The binder covers a surface of an MmcQ/YjbR family DNA-binding protein from Chromobacterium, where two loops, one bearing a tryptophan and the other a tyrosine, lie beside several strands and a helix. All structures and binding effects described here are computed predictions, not laboratory measurements.

Target sequence: MLAAALLDDILASALALPGAEYDVKWGGARVASIGGKMFLICGGGALSYKVPDDDFLALSGLPGMRPAPYLARARWVQATSLEALGPDDIRRGVARSRELVLARLPKAQRLAWS

Starting minibinder, 90 residues: SNFLKNMTPEERKEFYVRELMMAAIMKFDEGVDIDVDDSEPYGINTIEDVKKLPKSVIAKHLRDFFKNMAGLSDEEIDKKVKRILKKLFN

Computed backbone of the complex, before any changes:
């Protein structure tokens, strides 16, 4: 379980990214989205975010990391502790998640945030 | 990582059933169809695939999802599960 202050801090940094939108999904998960598509899920004391296909196996195998439950097919990882990755590593991963999600949006939306 | 390689066939099946539940939860709890581009190599999961499962199995996966991904209390989970099952089998 990650500390609440850390979760709040990571979520705040994600929402400061260009075009980030906040929502609460499923009655309790705090979510950052771009163009209506999630790029960060903060719920159940953990953080989940999308990673590059080539990095998925390596990142999901690190101590404190795993394939995100329910989202591993979409190449999401979940951070449950900061054993291998620190807060700055997570912030960079979340920023990258936003870019990956943005790249899959329709062209008109991609141009709006480029 | 040994995550997927340490799973029995039964555990792997449960893993993929959980992923199928995600599509149903997005549709019936959030009113959103999941983007095809987010589909895994196993194809797009549909409402009809979910409805083929026993209601007790569906309920178990919904409870696990709301507890683990949204951190809901048992009372909040009971409300969510009841509502989704009604919408799924209306």
């Amino acid at each position: 379980m990650l500390a609440a202050a850390l979760l709040d801090d990571i979520l705040a940094s994600a929402l400061a990214l260009p075009g980030a939108e906040y929502d609460v999904k499923w009655g309790g998960a705090r979510v950052a989205s771009i163009g209506g598509k999630m790029f960060l899920i903060c719920g159940g004391g953990a953080l989940s975010y999308k990673v590059p296909d080539d990095d998925f196996l390596a990142l999901s195998g690190l101590p404190g990391m795993r394939p995100a439950p329910y989202l591993a097919r979409a190449r999401w990882v979940q951070a449950t502790s900061l054993e291998a990755l620190g807060p700055d590593d997570i912030r960079r991963g979340v920023a990258r998640s936003r870019e990956l999600v943005l790249a899959r949006l329709p062209k008109a939306q991609r141009l709006a945030w480029s | 990582s040994n995550f997927l390689k340490n799973m029995t066939p039964e555990e792997r099946k449960e893993f993929y059933v959980r992923e199928l539940m995600m599509a149903a939860i997005m549709k019936f709890d959030e009113g959103v169809d999941i983007d095809v581009d987010d589909s895994e190599p196993y194809g797009i999961n549909t409402i009809e695939d979910v409805k083929k499962l026993p209601k007790s199995v569906i309920a178990k996966h919904l409870r696990d999802f709301f507890k683990n991904m949204a951190g809901l209390s048992d009372e909040e989970i009971d409300k969510k599960v009841k509502r989704i099952l009604k919408k799924l089998f209306n």

At the start, binder helix 1 sets M22, I25, M26 and E30 against target W26, and R18 and E19 against target Y70. From binder helix 3, F65 reaches both rings. Each round mutates the incumbent, the best design so far, and is compared with it. Mutations always refer to the binder.

Round 1. Once S1->L, M69->N and G71->Q are in the sequence, predicted affinity is lower. The new leucine meets target R75, while binder N69 and Q71 form backbone hydrogen bonds with target A29 and G27, respectively. These gains apparently fail to offset lost packing, including the methionine's against target I41 and Y70.

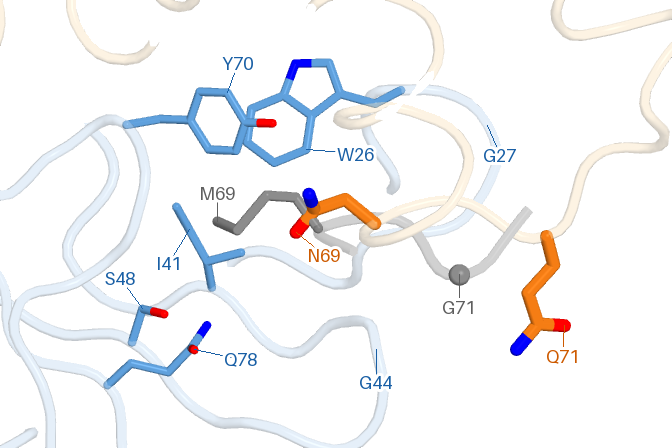
M69->N and G71->Q near target G27, I41 and Y70, with old side chains gray, new ones orange and target residues blue. Each close-up shows one of several predicted models, with close polar atoms joined by dashes; some don't hold up in repeat predictions, and the text doesn't count them.

Round 2. With D29->P, D38->V and A70->S, interaction is predicted to be strongly disfavoured, and no reliable complex emerges. Proline could disrupt helix 1, and serine adds polarity where alanine rested on target W26 and G28, but neither effect is isolated.

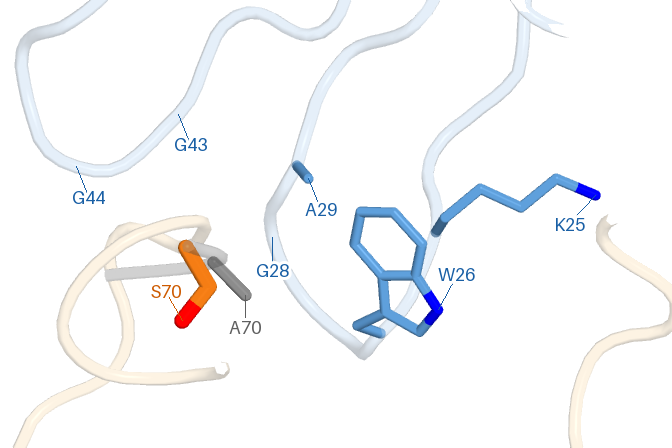
A70->S beside target W26 and G28.

Round 3. Modelling suggests that, upon F65->H, the binder loses much of its affinity. The phenylalanine lies against target W26 and Y70, whereas the histidine variant cannot be placed with confidence. A smaller, more polar ring probably bridges those aromatics poorly.

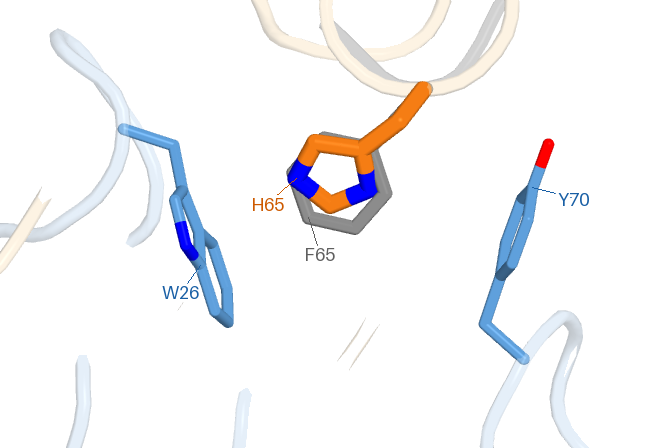
F65->H with target W26 and Y70.

Round 4. The M69->N variant's engagement with the target likely fades. Asparagine gives up the packing on target I41 and Y70 and only grazes target A29, suggesting that this site needs a nonpolar chain. This mutation alone could account for the loss in round 1.

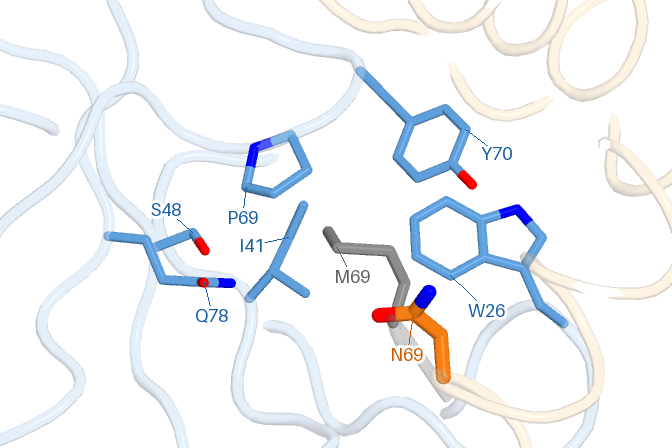
M69->N near target I41, P69 and Y70.

Round 5. Once D29->M, P41->E and K80->F are in place, computed affinity is about unchanged, and they are not kept. Binder F80, in helix 4, settles on target W26 and G27, while M29 and E41 find no lasting partner. Binder M22 leaves target W26, so the variant may simply trade contacts.

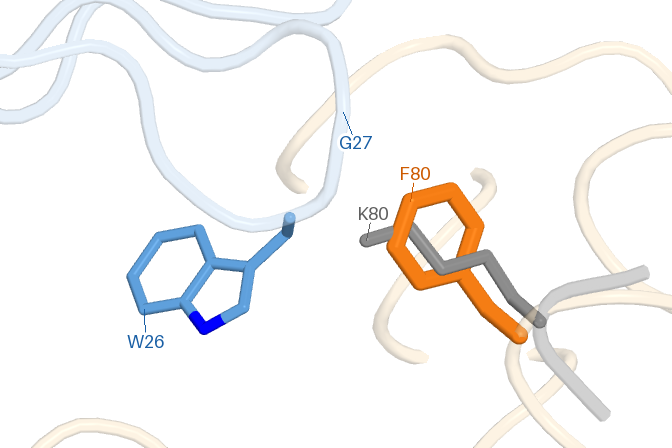
K80->F beside target W26 and G27.

Round 6. Under E19->I, interaction is expected to be essentially unaffected, so the incumbent stays. Glutamate hydrogen-bonds to the backbone of target L71, A72 and R73; isoleucine only leans on R73. Those bonds may be dispensable, or new ones from binder H61 and D64 to target Y70 may compensate.

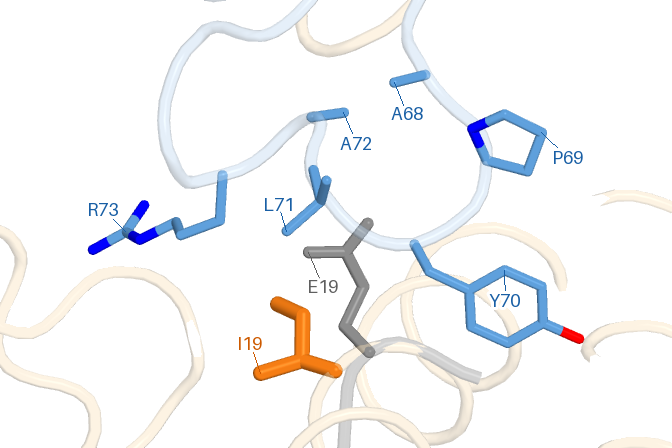
E19->I alongside target L71, A72 and R73.

Round 7. Modelling suggests a large loss of affinity upon R18->M, E19->M and E30->D. The original residues reach both target loops, at Y70 and W26, and the variant has no dependable placement. Since position 19 tolerates isoleucine, suspicion falls more on the other mutations or on the combination.

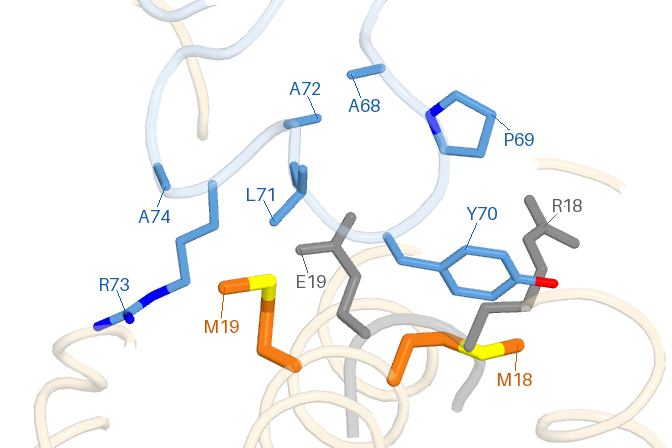
R18->M and E19->M near target Y70, L71 and R73.

Round 8. The E30->R variant's engagement likely weakens. Glutamate sits near the like-charged target D23, so charge reversal might seem helpful. However, it also lies along target K25 and W26 and hydrogen-bonds to the W26 backbone. Arginine keeps none of this, which probably outweighs any relief from repulsion.

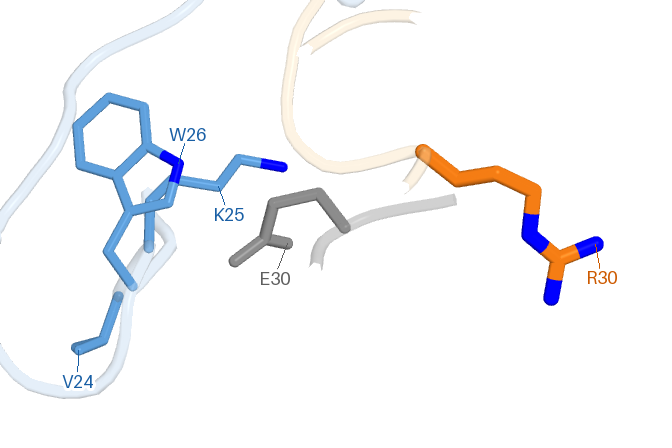
E30->R next to target K25 and W26.

Round 9. Once F3->I is in the sequence, predicted affinity is much the same, and the mutation is dropped. This loop residue moves from target P67 to F56, apparently an even exchange of nonpolar contacts.

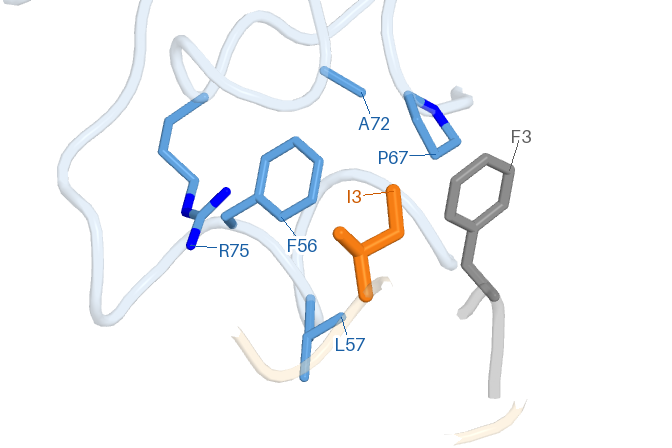
F3->I near target F56 and P67, with the old binder overlaid on the new pose.

Round 10. Under F65->R, modelled interaction is heavily disfavoured. No trustworthy arrangement results, plausibly because a flexible, charged chain cannot replace the phenyl ring against target W26 and Y70.

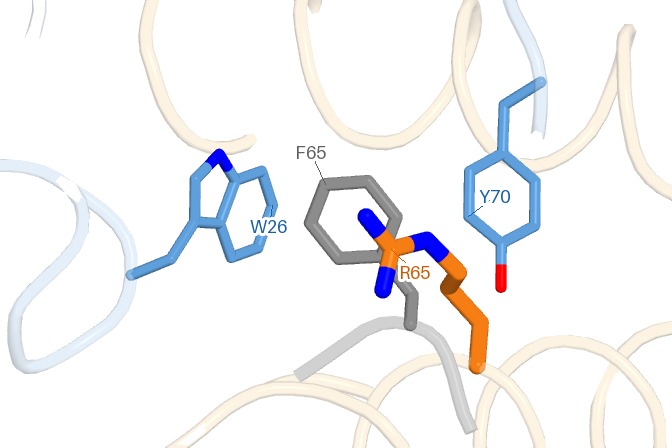
F65->R with target W26 and Y70.

Round 11. Modelling suggests that affinity falls sharply upon F65->D, again leaving the binder's position uncertain. Aspartate is probably too short to span target W26 and Y70, and its charge is costly to bury.

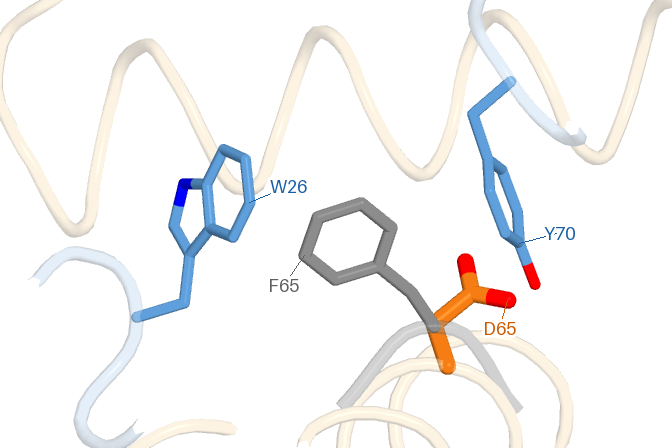
F65->D by target W26 and Y70, with the variant overlaid on the earlier pose.

Round 12. With F3->W, E40->K and F66->Y, engagement likely intensifies, and this variant becomes the incumbent. Tryptophan covers target F56 and A72 instead of P67, lysine drops the glutamate's contact with target R73, and tyrosine stays on target W26. Binder D29 also reaches W26, while H61 and D64 hydrogen-bond to target Y70. The broader ring at position 3 may help, but no single mutation can be credited.

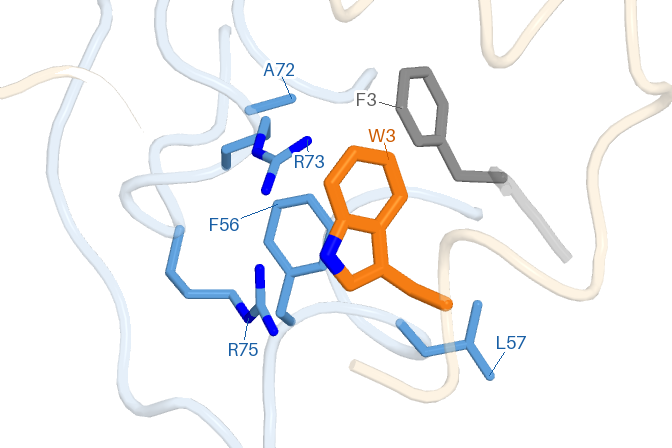
F3->W near target F56 and A72, with the old binder overlaid on the new pose.

Round 13. Once W3->Y, N6->K and F65->Y are introduced, expected affinity is far lower, with no convincing complex. Binder N6 has no stable contact to lose, unlike W3 and F65. Even an added hydroxyl may be unwelcome beside target W26 and Y70, though the accompanying mutations leave that open.

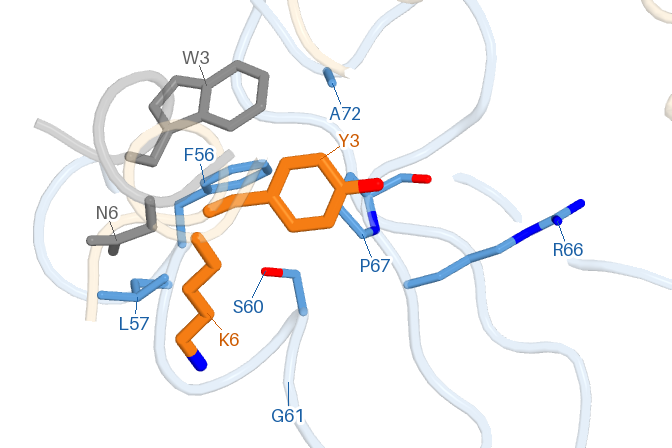
W3->Y and N6->K near target F56, P67 and A72, with the variant overlaid on the earlier pose.

Round 14. Under W3->K, F65->A and Y66->D, interaction is predicted to be disfavoured. The binder docks differently: K3 meets target M1 and T80, A65 meets target G27, and D66 has no consistent partner. Removing these aromatics presumably undoes the original fit around target W26, Y70 and F56.

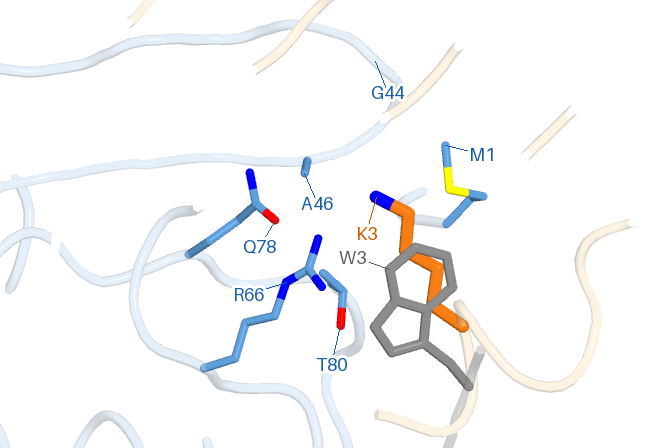
W3->K near target M1 and T80, with the old binder overlaid on the new pose.

Round 15. Modelling suggests that, upon M21->R, S39->M and Y66->A, the binder loses a great deal of affinity. It shifts, and although M39 gains a hold on target R73, R21 loses a faint contact with target Y70 and A66 no longer reaches target W26. The missing ring at 66 is one plausible cause.

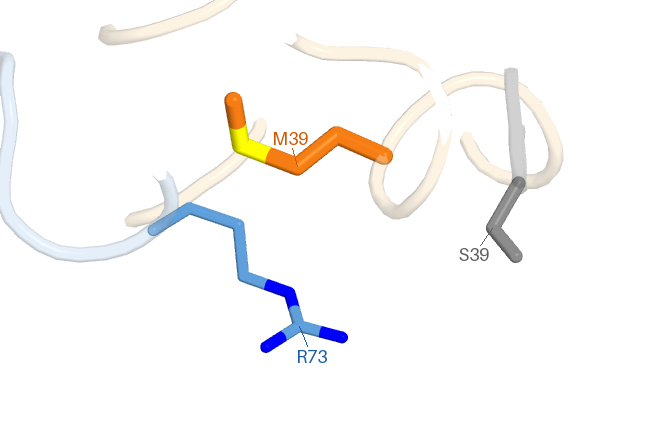
S39->M beside target R73, with the old binder overlaid on the new pose.

Round 16. The N68->L variant's predicted engagement intensifies greatly, making it the incumbent. Asparagine, in helix 3, only skims target G43, G44 and Q78, whereas leucine nestles against target P69. Binder H61 also engages target Y70 more fully, as D64 loses its hydrogen bond there. Matching a nonpolar side chain to the proline ring probably drives the gain.

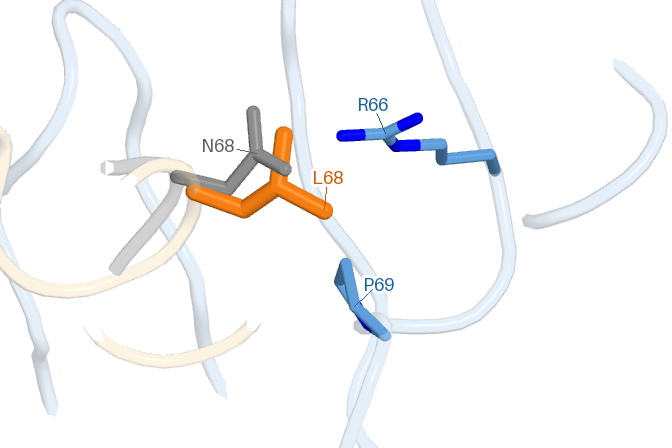
N68->L with target R66 and P69.

Round 17. Once R18->Y, E30->Q and L72->M are in the sequence, computed affinity is much lower. Tyrosine scarcely reaches target Y70, where arginine packed. Glutamine still touches target W26 but loses the backbone hydrogen bond and the contact with target K25. Methionine adds packing on W26, seemingly too little to compensate.

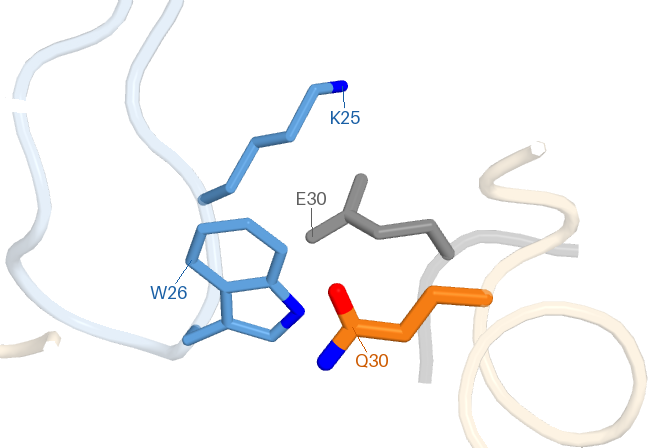
E30->Q beside target K25 and W26.

Round 18. With W3->F, K40->E and M69->F, interaction is expected to be strongly disfavoured. Binder F3 keeps target F56 and A72 but misses R73 and R75, which the incumbent's tryptophan now reaches. Position 40 stays unengaged. Binder F69 retains target I41 and swaps P69 for W26 and Y70. Its rigid bulk may disturb neighbours, but the contacts do not clearly explain so large a loss.

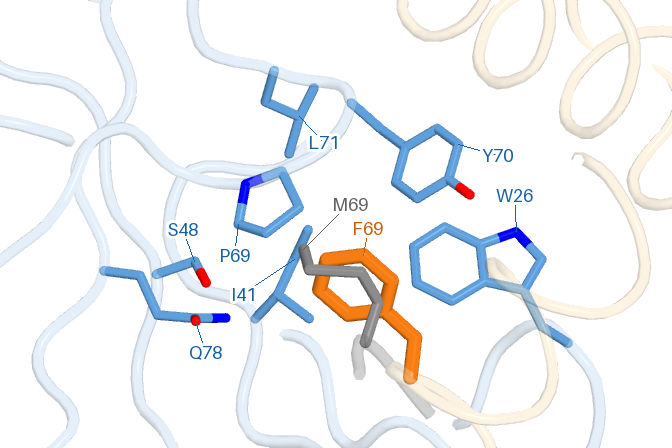
M69->F among target W26, I41, P69 and Y70.

The best design comes from round 16. It carries F3->W, E40->K, F66->Y and N68->L, has a confidently modelled interface, and is predicted to bind far better than the start.

Final sequence: SNWLKNMTPEERKEFYVRELMMAAIMKFDEGVDIDVDDSKPYGINTIEDVKKLPKSVIAKHLRDFYKLMAGLSDEEIDKKVKRILKKLFN

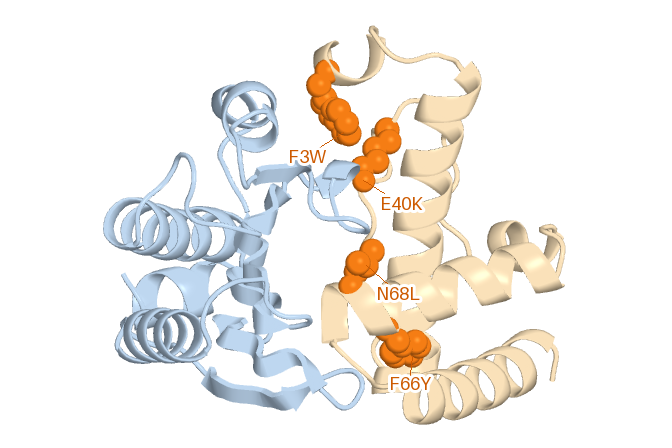
The final complex, with the target pale blue, the binder pale orange and side chains that differ from the start as orange spheres.

The predictions favour a binder that surrounds target W26 and Y70 with aromatic and nonpolar side chains. On binder helix 3, that means phenylalanine at 65 touching both rings, leucine at 68 on target P69, methionine at 69 on target I41, and probably an aromatic at 66 on target W26. On helix 1, they favour glutamate at 30, bonded to the target W26 backbone despite nearby D23, and perhaps arginine at 18, while position 19 also accepts isoleucine. Tryptophan at binder position 3 appears to suit target F56 and A72, though it is never tested alone.

The changes to avoid are replacing binder F65, putting asparagine at 68 or 69, and reversing the charge at 30. Combined mutations also argue, less firmly, against phenylalanine at 69, proline in helix 1 and removing the ring at 66.